Interviewer: The target is an FAD/FMN-containing dehydrogenase from Chromatiaceae, with the sequence MPSSFTLLPLMLPALAGTAELQVGDTAPALSLNDQHDTARTTLSVSRFLLFSADKDGSNLADAVLEGQTGETMEQAGIAYVADISAMPAMVTKMFAMPKLRKRPYPVLLGRAAEDTMNLPRQAGQVTVIELNGESVASIAFMSDVSALRARLGLTA

The starting design is a 64-residue minibinder, with the sequence SYEALFEGVKSPERLKELKELYAEKRVEFWKEMREEEPGGENFSDEYLEKKFNKLWRQFRKWDQ

Computed backbone of the complex, before any changes:
Amino acid sequence: MPSSFTLLPLMLPALAGTAELQVGDTAPALSLNDQHDTARTTLSVSRFLLFSADKDGSNLADAVLEGQTGETMEQAGIAYVADISAMPAMVTKMFAMPKLRKRPYPVLLGRAAEDTMNLPRQAGQVTVIELNGESVASIAFMSDVSALRARLGLTA
Amino acid sequence: SYEALFEGVKSPERLKELKELYAEKRVEFWKEMREEEPGGENFSDEYLEKKFNKLWRQFRKWDQ
Repeated sequence: MPSSFTLLPLMLPALAGTAELQVGDTAPALSLNDQHDTARTTLSVSRFLLFSADKDGSNLADAVLEGQTGETMEQAGIAYVADISAMPAMVTKMFAMPKLRKRPYPVLLGRAAEDTMNLPRQAGQVTVIELNGESVASIAFMSDVSALRARLGLTA
Repeated sequence: SYEALFEGVKSPERLKELKELYAEKRVEFWKEMREEEPGGENFSDEYLEKKFNKLWRQFRKWDQ
């Protein structure tokens, strides 16, 4: 009886592609619709992938990206992914989508939990995935708007 | 109560925005429920008010 748990299947979940993204991994390749139902990918992101997974994180990302457009985001090498899969469908439809459609930059939307499940997250923070070529150079969790804008090279 | 729907809002400008949004989205929700849901033409005002205020409270949690 005691020896039946020595072979832990902890390694098996990592083999199923459920492993959380780590520094040194291949840059995440997400294909998601934006708020205008336009298909987008993260394959062309050159510097930073920003990720929010809750309301506080999305509010921080909104503040960080204020003043940006799709063009300036592309020129800065930045894409933004928001996991909204936990939001009730009617809240998404009636409140979130009209607000998201007013953003003048693409917001790539995770609508199912599996869409972004391998992206690291911390409550109330923005995940900042720095890219170096096709690899993840760093992963940080940030909640200071000014510090994150500076890290991204975004000026007032 | 109506006042409770806006609990915790500190800015007078934000309160005005939220009251206007509430009124707008209430109209949209009632119309959609009555027109697009099976049997929706028979929904009572009381039922719709209760459902919308539940939805509004869920939104307020997201909106901060």

What does the site look like?

Designer: It is largely hydrophobic. The target presents M90, V91, K93, M94, F95 and P98 on helical surface, A86, M87 and P88 in a loop, and K55 and D56 on another helical stretch. All structures and outcomes here come from computation, not from measurements of binding.

Interviewer: How does the starting binder sit there?

Designer: It uses its second and third helices. Binder L21, K25, F52, L55, W56 and F59 surround target F95, and K25 also hydrogen-bonds to the backbone of target M94. Binder F29 rests on target M90 and M94, while E32 forms a salt bridge with target K93. Near the binder's C-terminus, W62 lies against target K55 and M87, the K61 backbone hydrogen-bonds to target K55, and Q64 hydrogen-bonds to target N59. This design is our reference until a variant scores above it.

Interviewer: What happens with K25L and E36R, both in helix 2?

Designer: That variant scores far below the reference and has no reliable pose. Leucine cannot reproduce the lysine's hydrogen bond to the target M94 backbone, whereas E36 only grazes target K93 to begin with. I suspect position 25, but the two mutations arrive together.

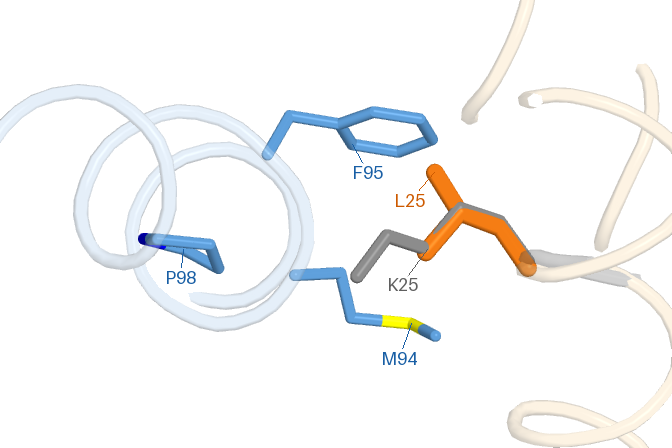
K25L laid onto the earlier pose near target M94, F95 and P98, with the old side chain gray, the new one orange and target residues blue. In every panel, a dashed line is a polar contact in that particular model; a bond that most other predictions lack is treated as absent in the text.

Interviewer: And F59L in helix 3, with Q64D at the tail?

Designer: The pair is predicted to be deleterious. Leucine still touches target F95, but aspartate gives up the hydrogen bond to target N59, and binder K25 stops packing against target M94. Either the smaller hydrophobic side chain or the lost polar contact could be responsible.

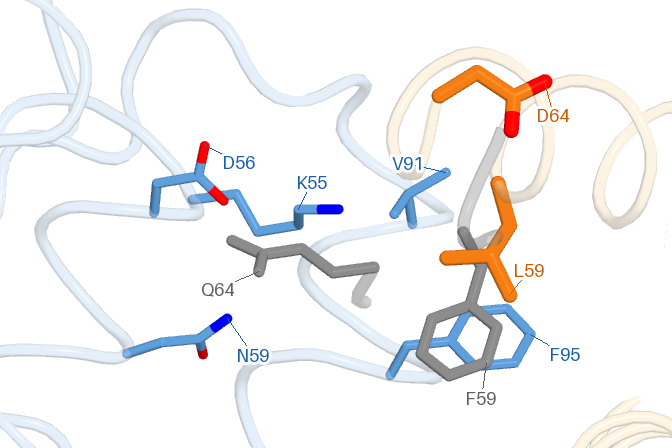
F59L and Q64D with target K55, D56, N59, V91 and F95.

Interviewer: What about E36S with L55F?

Designer: It scores below the reference. Binder L55, in helix 3, reaches target M90, V91 and F95, while phenylalanine keeps only M90. Binder F52 gains target M94, but F29 loses target M90, and S36 makes no lasting contact. The rigid ring may fit this spot less well than branched leucine.

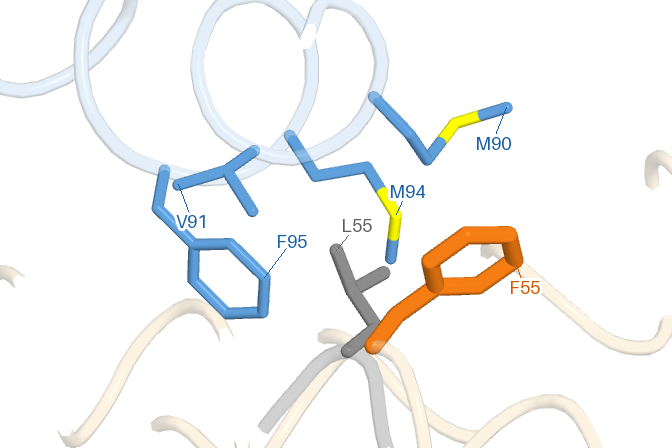
L55F with target M90, V91, M94 and F95.

Interviewer: How does K25P do on its own?

Designer: It is computed to be strongly unfavorable, with no dependable placement on the target. Proline has neither lysine's reach toward target M94 and F95 nor its hydrogen-bonding tip. It can also distort a helix, so the cost may go beyond those contacts.

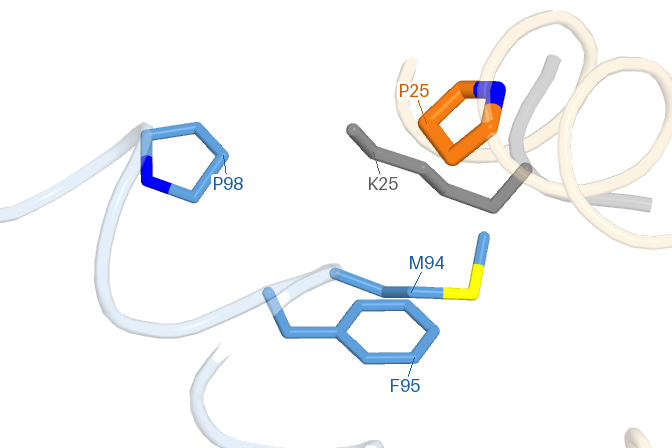
K25P laid onto the earlier pose, with target M94, F95 and P98.

Interviewer: Suppose K25F is combined with F59L.

Designer: The variant falls far below the reference, and its pose is uncertain. F59L keeps a pose when paired with Q64D, which points toward K25F here. A phenyl ring could in principle pack on target F95, but it offers the M94 backbone no hydrogen bond.

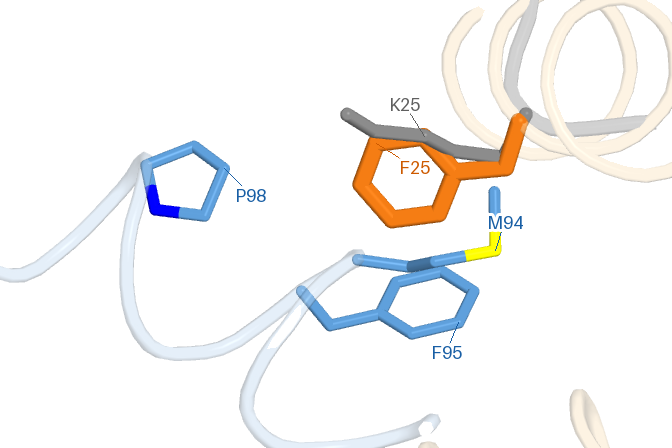
K25F laid onto the earlier pose, with target M94, F95 and P98.

Interviewer: And K25M with F59Y?

Designer: These are predicted to be highly deleterious, again without a trustworthy pose. Methionine resembles lysine's flexible stem but lacks its charged amine, so a hydrophobic chain may not be enough. Tyrosine also adds a hydroxyl beside target F95, and I cannot separate the two effects.

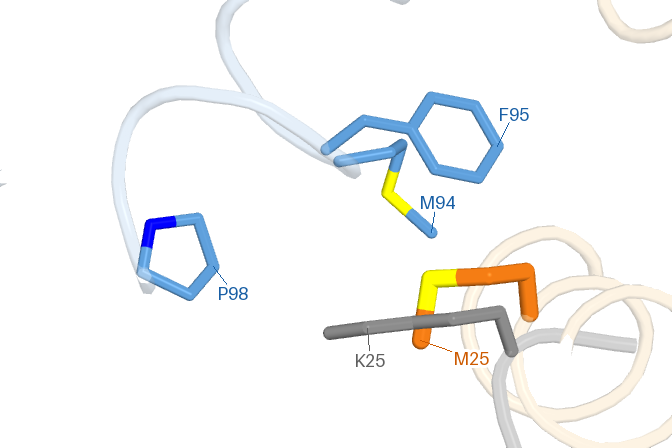
K25M with target M94, F95 and P98.

Interviewer: Further along helix 2, what do E32Y and E36K do?

Designer: They score above the reference, and this variant takes its place. The salt bridge from E32 to target K93 gives way to tyrosine packing against both M90 and K93, while K36 has no stable contact. A ring lying along methionine and the lysine's hydrocarbon stem plausibly outweighs an exposed ion pair, though the change of charge at 36 could contribute.

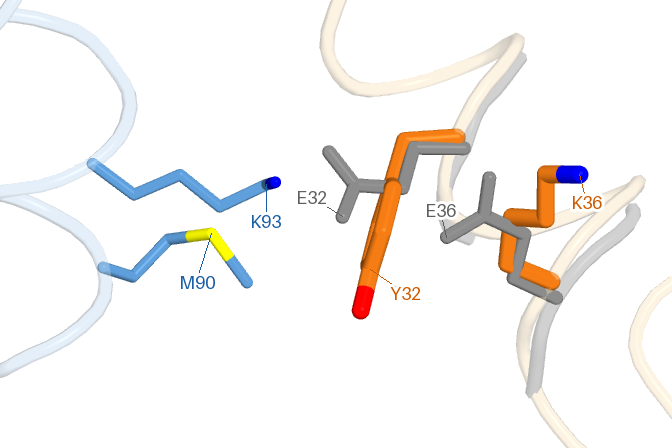
E32Y and E36K with target M90 and K93.

Interviewer: From there, what about K25W and Y32Q?

Designer: The result is far below the new reference, and no convincing pose emerges. Tryptophan puts a bulky ring where lysine reaches the target M94 backbone, and glutamine removes the aromatic face covering target M90 and K93. Both could matter.

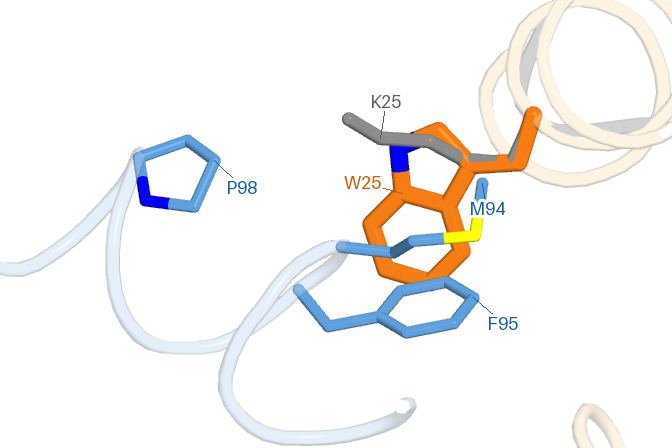
K25W laid onto the earlier pose, with target M94, F95 and P98.

Interviewer: What does W62F do at the end of helix 3?

Designer: It is predicted to be beneficial and is carried forward. By this stage W62 lies on target A86, M87 and P88, and phenylalanine touches the same residues. The smaller ring may settle more comfortably against that loop, but the contacts alone do not explain the gain.

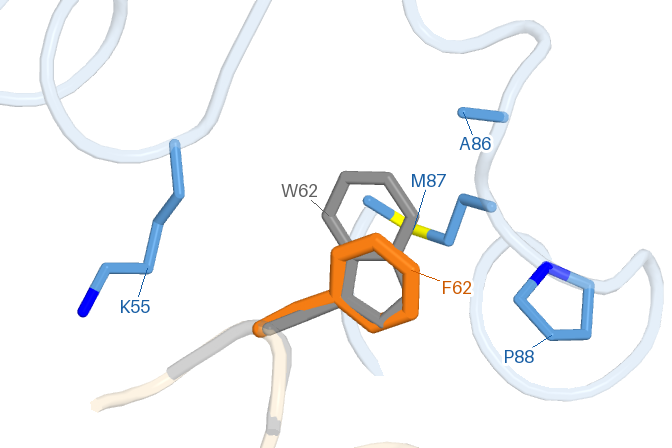
W62F with target K55, A86, M87 and P88.

Interviewer: And the same exchange in helix 2, W30F?

Designer: That is predicted to be neutral, so the reference keeps W30. Neither ring has a persistent contact with the target, which fits a position outside the interface.

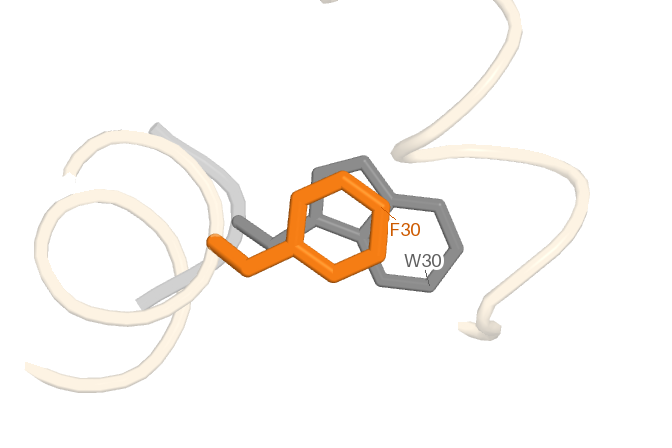
W30F, with no target residue close enough to be drawn.

Interviewer: How about F29A with Q58H?

Designer: The combination is computed to be very unfavorable. Binder F29 only brushes target M94 in the reference, and alanine actually packs against it. In helix 3, Q58 rests on target P88, whereas histidine just skims P88 and V91. Binder Y32 also loses target K93, and the D63 backbone loses a hydrogen bond to target K55. These scattered losses suggest a shifted fit, perhaps because the F29 ring supports the binder's own structure.

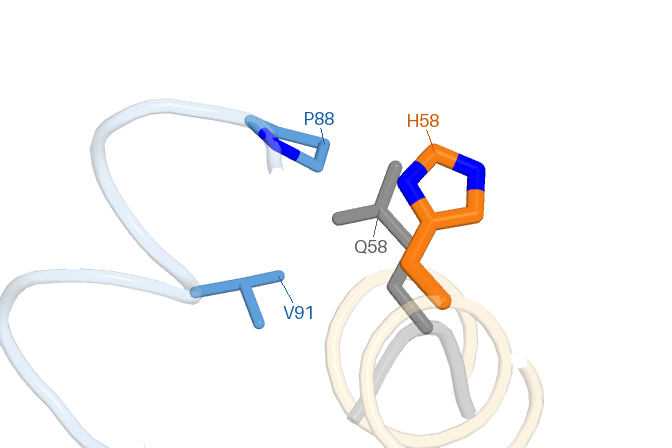
Q58H with target P88 and V91.

Interviewer: What if F29Y comes with E28L?

Designer: The variant scores about level with the reference, which stays. Tyrosine makes fuller contact with target M94, but leucine retreats from the contact that E28 has with that residue. The hydrogen bond from binder D63 to target K55 also disappears. Gains and losses may cancel.

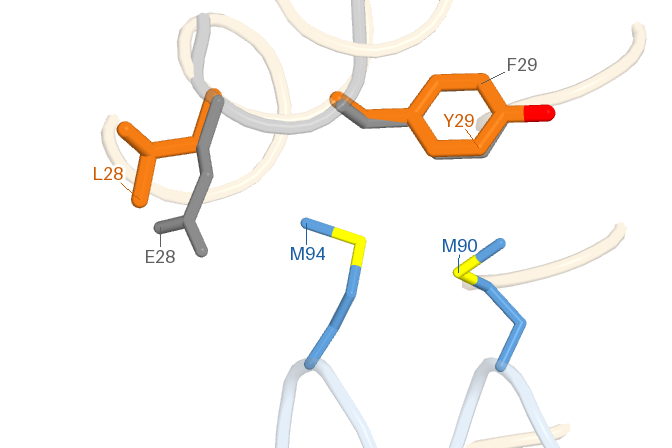
F29Y and E28L with target M90 and M94.

Interviewer: What is the outcome of A23P with K25R?

Designer: It is computed to be favorable and becomes the reference. Arginine preserves the hydrogen bond to the target M94 backbone and packs on F95 and P98, where lysine packs on M94 and F95. Binder F52 gains contact with target F95 as L21 loses it. Position 23, also in helix 2, has no steady contact in either form. Arginine's longer reach and broad donor group are the likelier explanation, although proline could alter the helix.

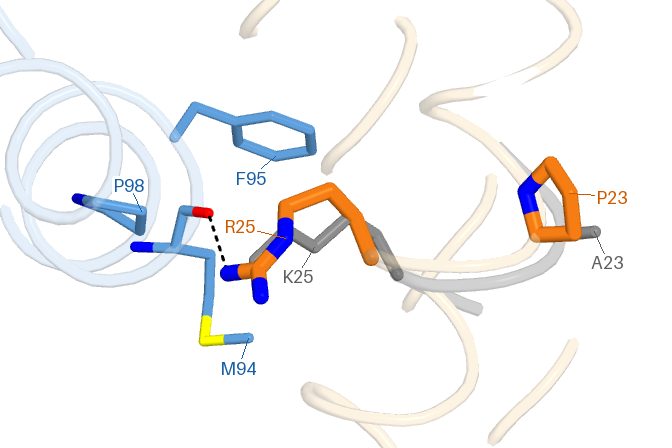
K25R and A23P with target M94, F95 and P98.

Interviewer: And F59M alone?

Designer: It scores below the reference, even though methionine touches target V91 as well as F95. Touching more residues need not mean a better fit. I infer that a flat, rigid ring suits target F95 better than a flexible chain, which is consistent with the earlier leucine variant.

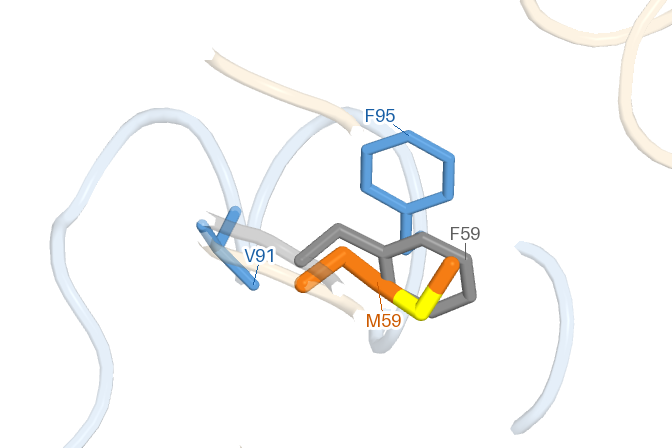
F59M with target V91 and F95.

Interviewer: What about R25Y together with F59E?

Designer: They are predicted to be severely deleterious, leaving no credible pose. Tyrosine replaces the flexible, positively charged donor at the target M94 backbone with a stiff ring. Glutamate brings a charge against hydrophobic target F95. Either could disrupt the interface.

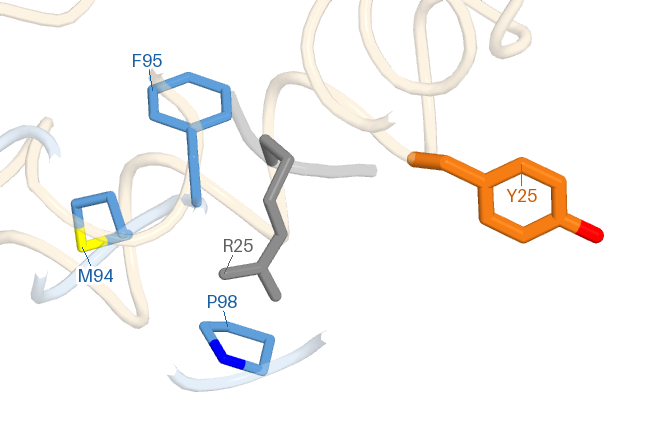
R25Y laid onto the earlier pose, with target M94, F95 and P98.

Interviewer: How does E28Y fare?

Designer: It is computed to be unfavorable. Glutamate has only a glancing contact with target M94 in this reference, while tyrosine packs on M94 and P98, and binder Y32 gains M94 too. Those added contacts do not account for the decline.

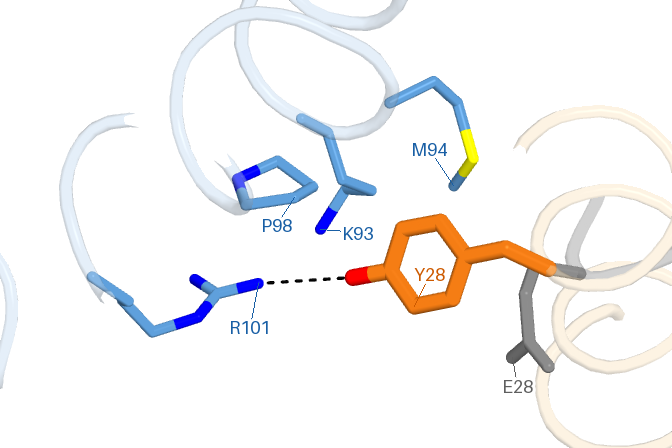
E28Y with target K93, M94, P98 and R101.

Interviewer: And W56D in helix 3?

Designer: It scores far below the reference, and the binder can no longer be placed with confidence. Tryptophan forms part of the hydrophobic enclosure around target F95. Aspartate probably opens a gap there and introduces a charge that is costly to bury, and it may weaken the helix too.

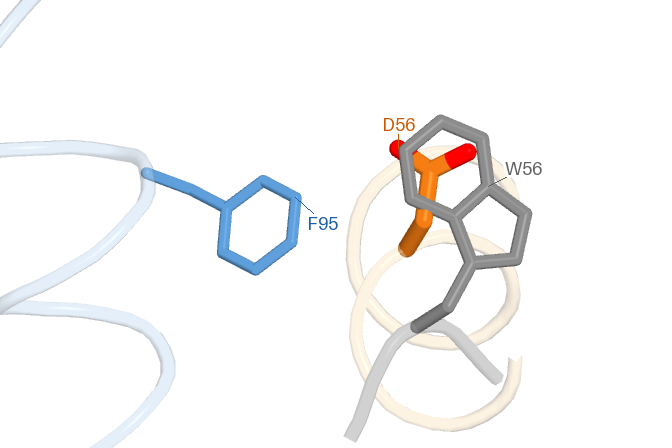
W56D with target F95.

Interviewer: What happens with R25A and Y32F?

Designer: The pair is predicted to be deleterious. Alanine still touches target F95 but loses P98 and the hydrogen bond to M94. Phenylalanine retains tyrosine's contacts with target M90 and K93, so position 25 seems the likelier cause. The pose survives, which suggests that the hydrogen bond is helpful but dispensable here, and that the larger replacements at 25 may also suffer from poor fit.

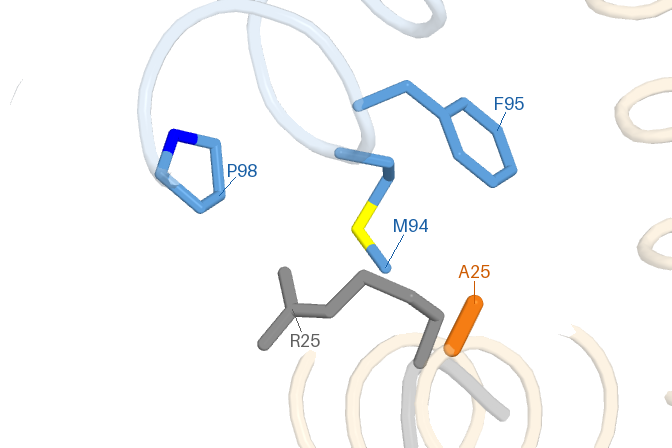
R25A with target M94, F95 and P98.

Interviewer: Which design comes out best overall?

Designer: The one carrying A23P, K25R, E32Y, E36K and W62F. It scores far above the start and has a confidently predicted interface. Its sequence is SYEALFEGVKSPERLKELKELYPERRVEFWKYMREKEPGGENFSDEYLEKKFNKLWRQFRKFDQ

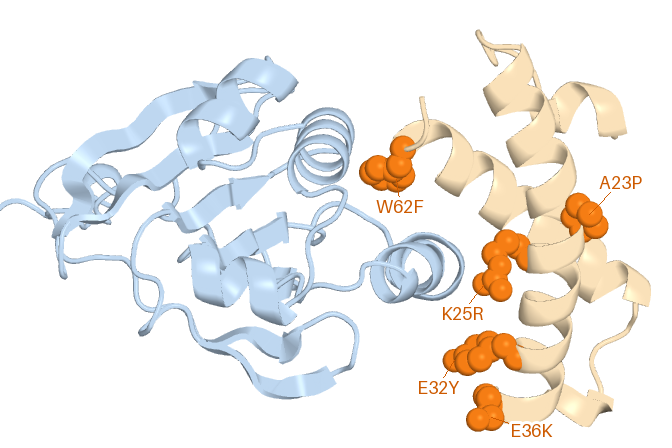
The whole final complex, with the target pale blue, the binder pale orange and side chains that differ from the start shown as orange spheres.

Interviewer: So what does this target want from a binder?

Designer: The predictions favor a hydrophobic enclosure around target F95, built from binder F52, L55, W56 and F59, with leucine at 55 also spanning target M90, V91 and M94. At position 25 they favor a long, positively charged donor to the target M94 backbone, with arginine in the best design. Aromatic rings complete the interface: binder F29 on target M94, Y32 across M90 and K93, and phenylalanine in preference to tryptophan at 62, against the A86 to P88 loop.

They disfavor proline or large hydrophobic and aromatic residues at 25, acidic residues facing target F95, aliphatic replacements for F59, and tyrosine at 28. Variants that enlarge L55 or shrink F29 also score lower. Many of these mutations appear only in pairs, so the firmest individual lessons from the predictions are to choose F62, keep W56 and F59, and avoid P25 and Y28.